The binder covered a surface built mostly from β-strands on the chaperone NapD from Coriobacteriia, where valine, isoleucine and tyrosine side chains lay among polar residues, including several glutamates.

Target sequence: MSDENLSMNDEPVVISSLVVETVSGKTAAVAADLAAREGVEVHETQGHKLVVTIEAATTGASHAVASGFAAVPGVTGVNLVYCNFEDEFAGR

Starting minibinder, 67 residues: SMLVEQFIEYWDQGDGKGAFQVFKMMSERDIREAILTYREKERNGEVSRRRLLKFEAYVAALVALLQ

This is the structural model for those sequences.
């Protein structure tokens, strides 16, 4: 059965955003590493900081993805800024 | 607002540098207007729910970045 109407368009999704800090000189390498990860986008770099979003099916999955960023060579900080609990919680 | 329109246009084009430069000029009122405007676009079917949530997350991260 085709699941086009049951696809990701209407399913709950957790969107998180973070500011990831890096060692000077490794920001581009960190950005490339993070951008290759499933559900991860790097939106902007400024100096040694990256604006990163994570799309995941659950808050636990989002947390697991974010937890992995600290192990990336050159990462000096991982700061969760926003986590939206889609329609189930109605909040921001 | 002209700043809000420019910010959203850069975001829609995927131009993070342009979006960030405009964002630095936006007031708190402009930021609220941008969020409300993008919510209206989602309500009207112009952008997906997923796209709206990414926009909101992006704005939140930019606020944090400038602190």
């Amino acid at each position: 059965m085709s699941d086009e109407n049951l696809s990701m368009n209407d399913e709950p999704v957790v969107i998180s955003s973070l500011v990831v800090e890096t060692v000077s000189g490794k920001t581009a390498a960190v950005a490339a590493d993070l951008a290759a990860r499933e559900g991860v986008e790097v939106h902007e770099t400024q100096g040694h900081k990256l604006v990163v979003t994570i799309e995941a099916a659950t808050t636990g999955a989002s947390h697991a993805v974010a937890s992995g960023f600290a192990a990336v060579p050159g990462v000096t900080g991982v700061n969760l800024v926003y986590c939206n609990f889609e329609d189930e919680f109605a909040g921001r | 607002s002209m700043l809000v329109e420019q910010f959203i246009e850069y975001w829609d084009q995927g131009d993070g540098k342009g979006a960030f430069q405009v964002f630095k000029m936006m007031s708190e009122r402009d930021i609220r207007e941008a969020i409300l405007t993008y919510r209206e676009k989602e309500r009207n079917g112009e952008v997906s729910r997923r796209r709206l949530l990414k926009f909101e997350a992006y704005v939140a991260a930019l606020v944090a970045l400038l602190q």

All structures and outcomes here were computed by a model, and none was measured in an experiment.

Binder helix 4 supplied most of the starting interface, from Arg49 to Leu65, while Trp11 in helix 1 and Phe20 in helix 2 added further packing. Each variant carried mutations in the binder and was compared with the baseline, the best design up to that point.

## Variant 1: positions 57 and 65

Mutating alanine 57 to threonine and leucine 65 to glutamine lowered predicted affinity. Thr57 added packing against target Ile15, Ser16 and Ser17, but Gln65 gave up target Val51 and Gln46, and binder Glu56 lost its hydrogen bond to target Tyr82. Either crowding at 57 or polarity at 65 could have been responsible.

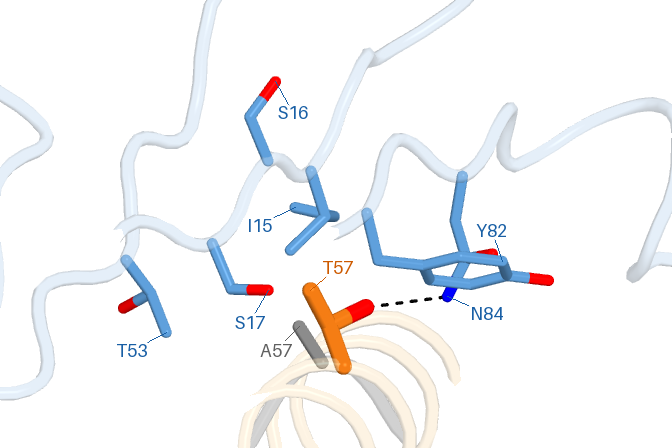
Alanine 57 to threonine near target Ile15, Ser17 and Tyr82, with the old side chain gray, the new one orange and target residues blue. In every panel, a dashed line is a polar contact in that particular model; the text counts only contacts that most of the models share.

## Variant 2: positions 49 and 53

Changing arginine 49 to tyrosine and leucine 53 to tyrosine left predicted affinity about the same. The salt bridge from 49 to target Asp87 disappeared, while Tyr53 kept leucine's packing against target Ile15 and Asn84. The bridge therefore seemed dispensable in this pairing, and the baseline stood.

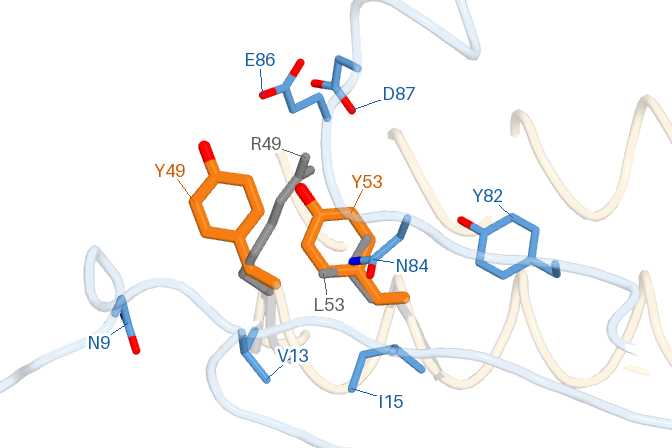
Arginine 49 to tyrosine and leucine 53 to tyrosine, with target Ile15, Asn84 and Asp87.

## Variant 3: positions 20 and 65

With phenylalanine 20 to arginine and leucine 65 to glutamine, predicted affinity fell sharply. Arg20 formed a salt bridge with target Glu44, but Gln65 only grazed the target, and the hydrogen bond to target Tyr82 was lost. The new charge pair apparently could not compensate for removing hydrophobic side chains.

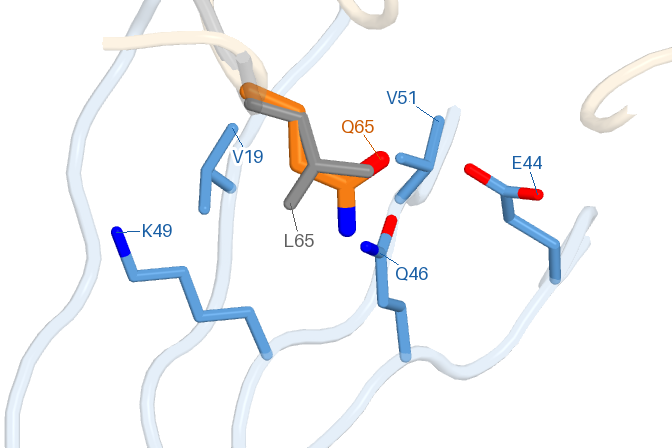
Leucine 65 to glutamine, with target Gln46, Lys49 and Val51.

## Variant 4: position 65

Leucine 65 to tyrosine made no appreciable difference to predicted affinity and was not kept. The ring lay against target Val19, Thr45 and Lys49, and the residue hydrogen-bonded to the backbone of target Gln46. These gains may have been offset by its departure from target Val51 and the loss of binder Glu56's hydrogen bond.

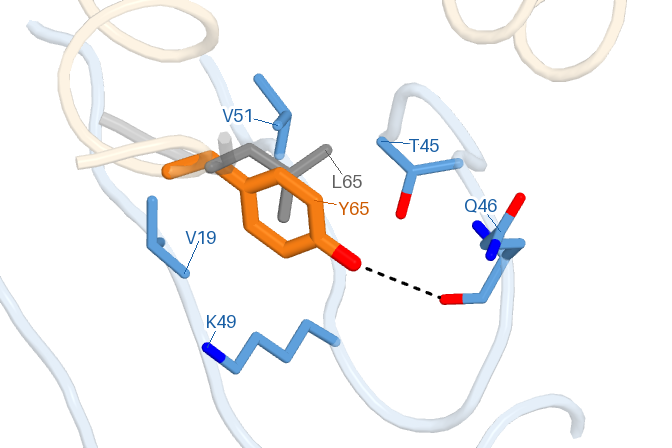
Leucine 65 to tyrosine, with target Val19, Thr45, Gln46 and Lys49.

## Variant 5: positions 24 and 58

Lysine 24 to valine and tyrosine 58 to phenylalanine gave a better predicted binder, which became the baseline. Position 24, in helix 2, made no lasting target contact. Phe58 kept target His43 and added target Val51, against which binder Leu62 now packed in place of Ala61. Removing the hydroxyl plausibly suited this nonpolar patch, although neither mutation was tested alone.

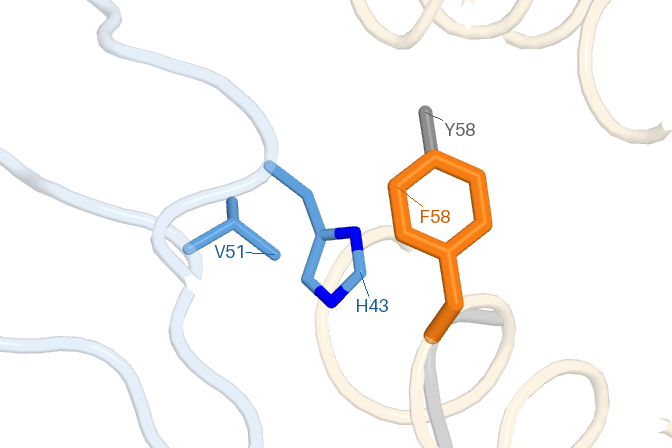
Tyrosine 58 to phenylalanine, with target His43 and Val51.

## Variant 6: positions 9 and 51

After glutamate 9 to serine and arginine 51 to glutamate, predicted affinity rose, and both were carried forward. Neither position, in helices 1 and 4 respectively, engaged the target before or after, and binder Lys54 lost its salt bridge to target Glu55. The contacts did not explain the gain.

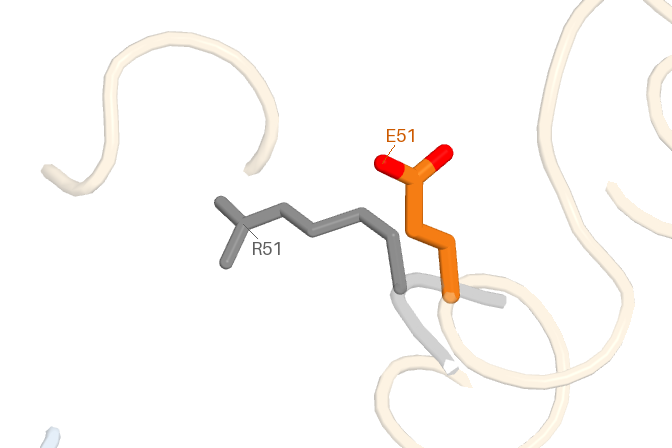
Arginine 51 to glutamate, with no target residue near enough to draw.

## Variant 7: positions 53 and 58

Leucine 53 to tyrosine with phenylalanine 58 to leucine produced a much poorer predicted binder. Tyr53 lost target Ile15, Leu58 exchanged target Val51 for Thr53, and binder Trp11 left target His43. Because Tyr53 had been tolerated earlier, the missing ring at 58 was a reasonable, though unproven, suspect.

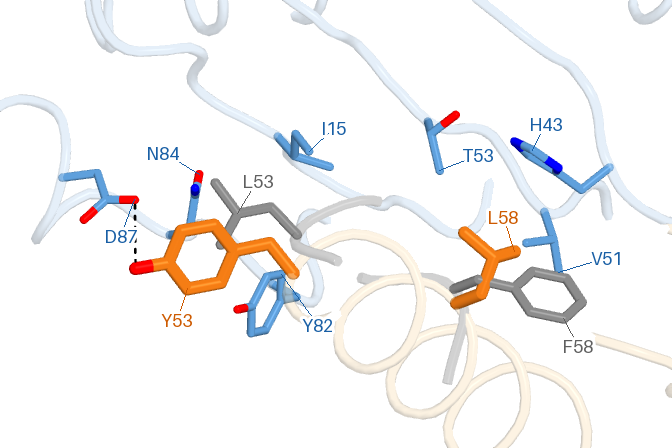
Leucine 53 to tyrosine and phenylalanine 58 to leucine, with target Ile15, His43, Val51 and Asn84.

## Variant 8: position 25

Methionine 25 to glutamine left predicted affinity essentially unchanged, and the baseline was retained. Neither side chain at this helix 2 position made a persistent target contact, so the added polarity probably mattered little to the interface.

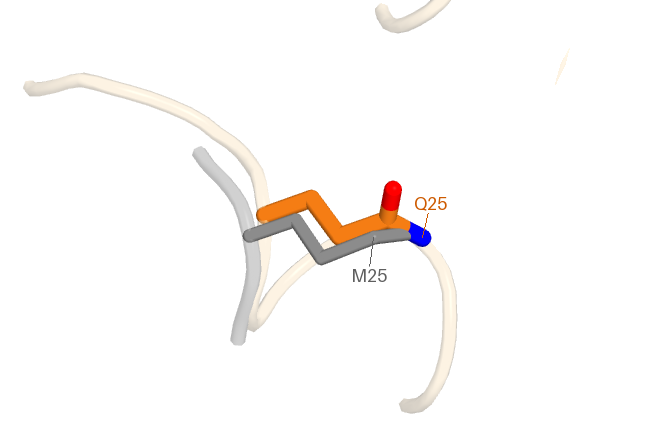
Methionine 25 to glutamine, with no target residue close enough to show.

## Variant 9: position 61

Alanine 61 to leucine was expected to hurt binding greatly. The alanine had lightly brushed target Ser17, Leu18, Val19, Val51 and Val81, whereas the leucine variant could not be placed reliably on the target. Probably there was little room for more than a methyl group between helix and strands.

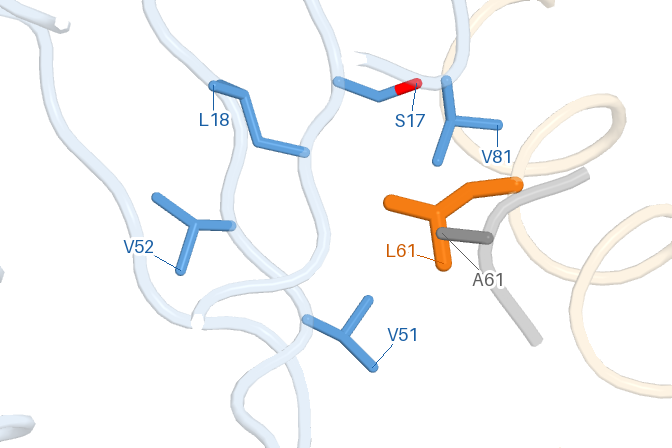
Alanine 61 to leucine, with target Ser17, Leu18, Val51 and Val81.

## Variant 10: position 65

On mutating leucine 65 to alanine, predicted affinity decreased. Its packing against target Gln46 and Lys49 gave way to a backbone hydrogen bond with that lysine, and binder Trp11 lost target His43. Alanine seemed too short to cover the surface that leucine had reached.

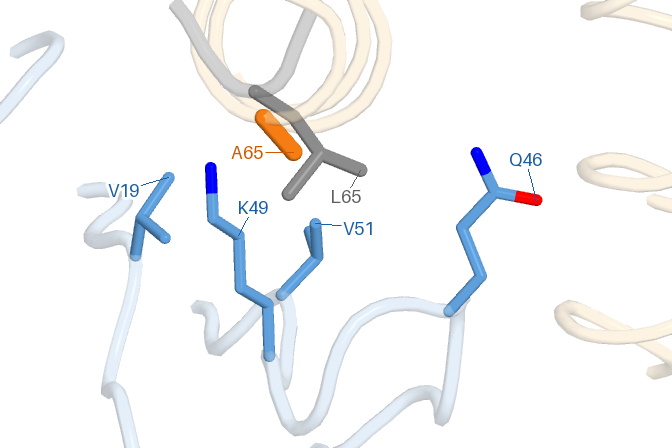
Leucine 65 to alanine, with target Gln46, Lys49 and Val51.

## Variant 11: positions 42 and 60

Glutamate 42 to tryptophan and alanine 60 to glycine made a poorer predicted binder. Trp42, in helix 3, found a new contact with target Leu6, but Gly60 lost alanine's packing against target Tyr82. Glycine also tends to destabilize helices, which may have contributed, although the mutations were not separated.

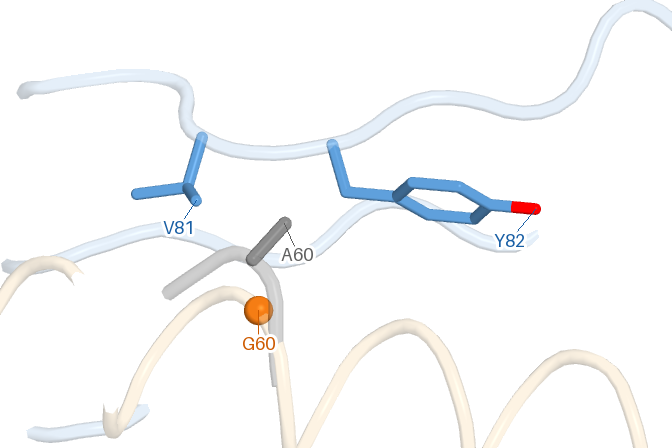
Alanine 60 to glycine, with target Val81 and Tyr82.

## Variant 12: position 65

Leucine 65 to tyrosine, repeated on the current baseline, caused a large fall in predicted affinity. Tyr65 again met target Val19, Thr45 and Lys49, and the hydrogen bond to target Tyr82 again vanished. This time binder Leu62 also lost target Val51, a contact absent from the starting design, which might explain why a once neutral mutation became costly.

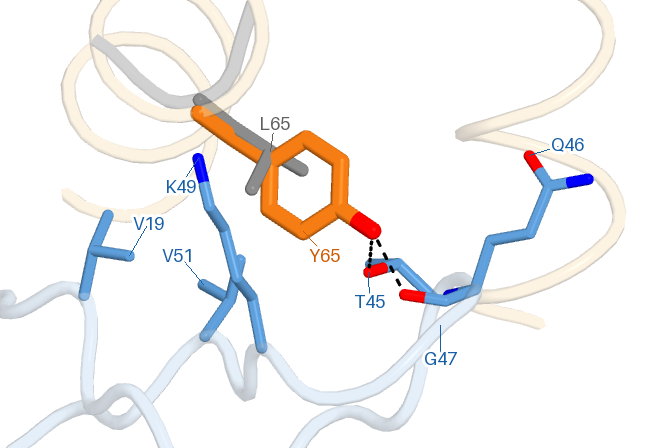
Leucine 65 to tyrosine, with target Val19, Thr45, Lys49 and Val51.

## Variant 13: positions 56 and 62

With glutamate 56 to methionine and leucine 62 to tyrosine, predicted affinity decreased steeply. Met56 lost both the hydrogen bond and the packing with target Tyr82, while Tyr62 still rested on target Val51. Losing a carboxylate suited to the tyrosine hydroxyl was one possible cause, and extra bulk at 62 was another.

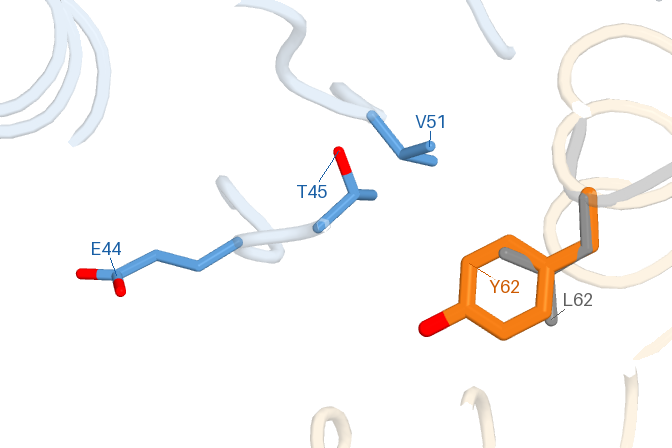
Leucine 62 to tyrosine, with target Glu44, Thr45 and Val51.

## Variant 14: positions 43 and 65

Arginine 43 to alanine and leucine 65 to isoleucine were together expected to hurt binding severely. Binder position 43, in helix 3, had no stable target contact in either form. Ile65 shifted from target Gln46 and Lys49 to Val19, suggesting that side-chain shape mattered, though an indirect effect of Ala43 remained possible.

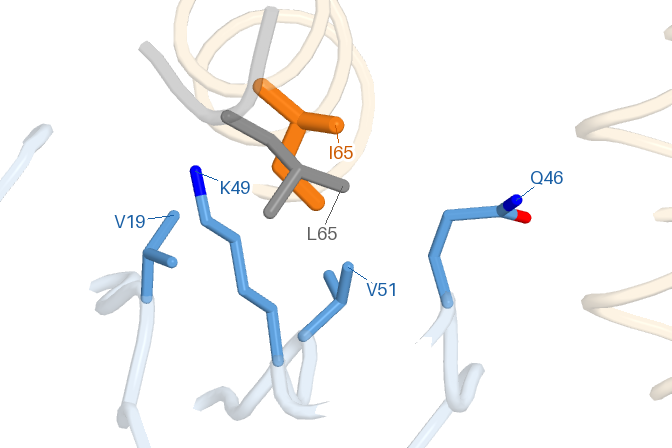
Leucine 65 to isoleucine, with target Val19, Gln46 and Lys49.

## Variant 15: positions 50 and 57

Arginine 50 to valine with alanine 57 to leucine gave a far poorer predicted binder. Arg50 had formed a salt bridge with target Glu55, and Ala57 had sat against target Tyr82 with a backbone hydrogen bond to target Ser17. No dependable binding arrangement emerged for the variant, perhaps because of the lost charge, crowding at 57, or both.

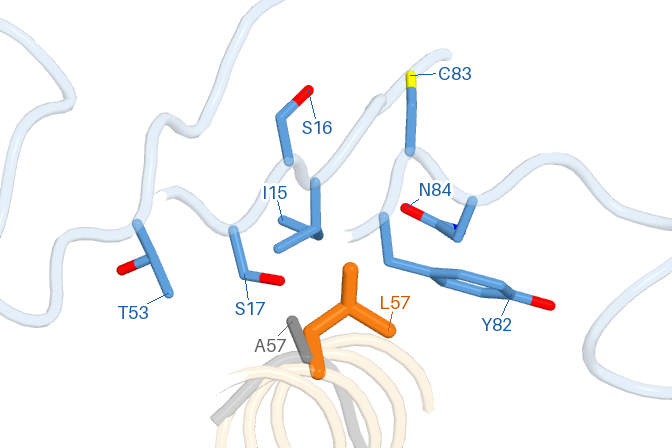
Alanine 57 to leucine, with target Ile15, Ser17 and Tyr82.

## Variant 16: position 17

Mutating lysine 17 to tyrosine, in helix 2, greatly decreased predicted affinity. Lysine's packing against target Glu44 was replaced by a backbone hydrogen bond, and binder Leu62 lost target Val51. The large ring may have disturbed the fit beyond its own site.

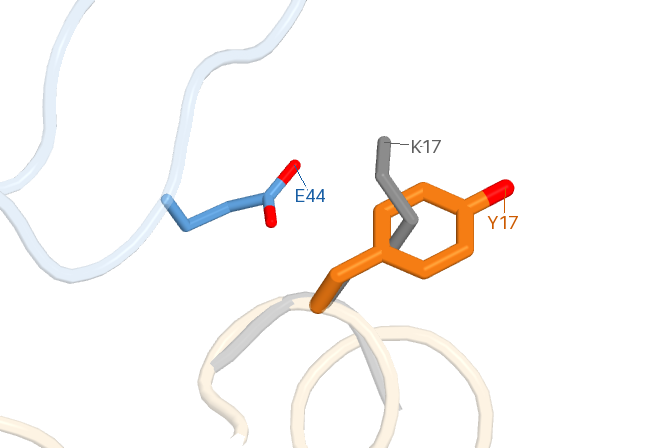
Lysine 17 to tyrosine, with target Glu44.

## Variant 17: positions 28 and 58

Following glutamate 28 to arginine and phenylalanine 58 to tyrosine, predicted affinity fell a long way. Position 28, in helix 3, stayed out of steady contact. Tyr58 retained target His43 and Val51, but binder Leu62 lost that valine. This mirrored variant 5 and supported a preference for phenylalanine, again without isolating it.

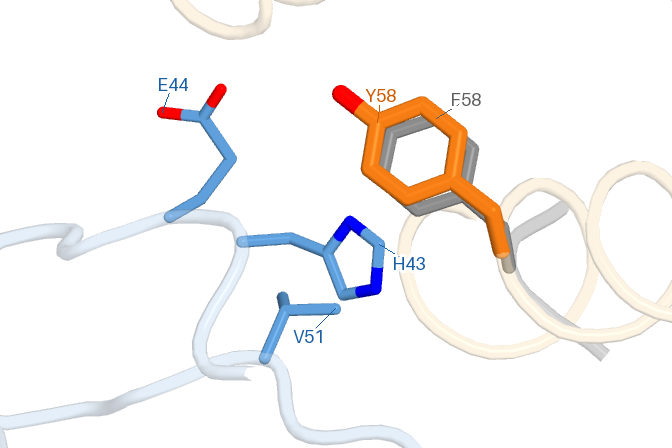
Phenylalanine 58 to tyrosine, with target His43, Glu44 and Val51.

## Variant 18: positions 11 and 42

Tryptophan 11 to phenylalanine and glutamate 42 to proline sharply lowered predicted affinity. The smaller ring no longer reached target His43. Pro42, like the glutamate before it, did not engage the target, but it could have distorted helix 3, so either mutation might have mattered.

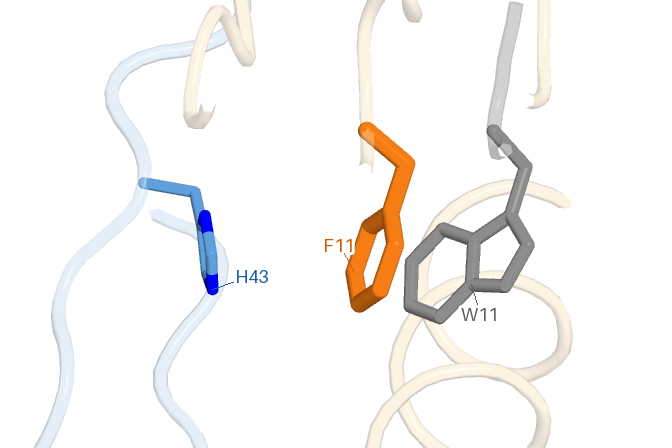
Tryptophan 11 to phenylalanine, with target His43.

## Variant 19: position 17

Lysine 17 to histidine increased predicted affinity and was kept. His17 preserved the packing against target Glu44 and added a hydrogen bond to it. The compact imidazole, which can donate a hydrogen bond to a carboxylate, apparently fitted better than flexible lysine or bulkier tyrosine.

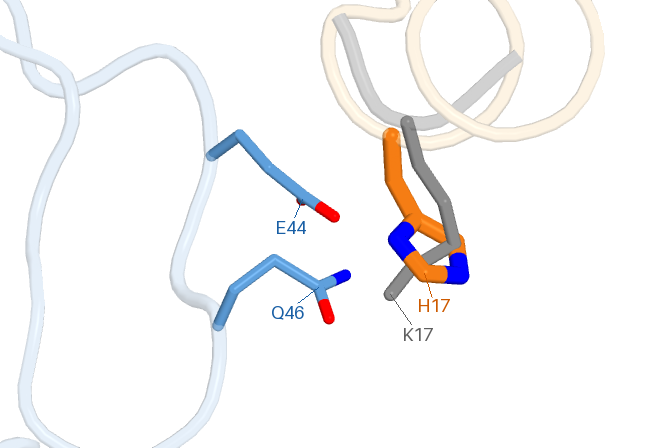
Lysine 17 to histidine, with target Glu44 and Gln46.

## The final design and the target's preferences

Variant 19 was the best design overall and a far better predicted binder than the start. It carried glutamate 9 to serine, lysine 17 to histidine, lysine 24 to valine, arginine 51 to glutamate and tyrosine 58 to phenylalanine.

Final sequence: SMLVEQFISYWDQGDGHGAFQVFVMMSERDIREAILTYREKERNGEVSRRELLKFEAFVAALVALLQ

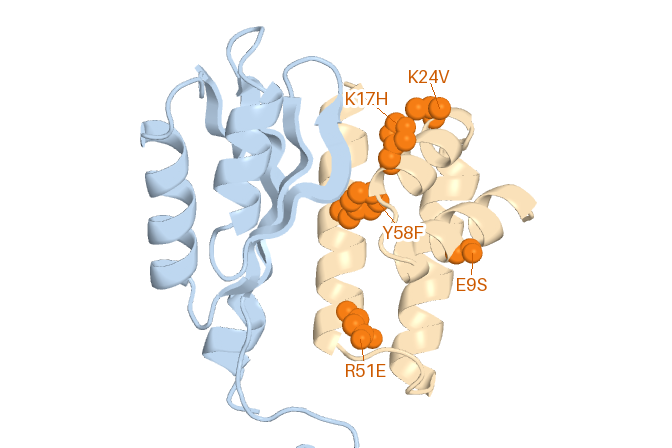
The final complex, with the target pale blue, the binder pale orange and side chains that differ from the start as orange spheres.

The predictions favored a helix lying close against the target's strands, with alanines at binder positions 57, 60 and 61. Around these they favored hydrophobic packing: Phe58 and Leu62 on target Val51, Phe58 and Trp11 on target His43, Phe20 on target Glu44 and Gln46, and Leu65 on target Gln46 and Lys49. The favored polar partners were His17 for target Glu44 and Glu56 for target Tyr82. Binder Arg49, Arg50 and Lys54 paired with target Asp87, Glu55 and Glu41 respectively, although the first pair appeared dispensable.

Single mutations argued most directly against bulk at binder position 61, tyrosine at 17, and alanine or tyrosine at 65, where no variant improved on leucine. Less certainly, because the evidence came from paired mutations, the predictions also disfavored enlarging 57, glycine at 60, a smaller ring at 11, and either adding a hydroxyl or removing the ring at 58.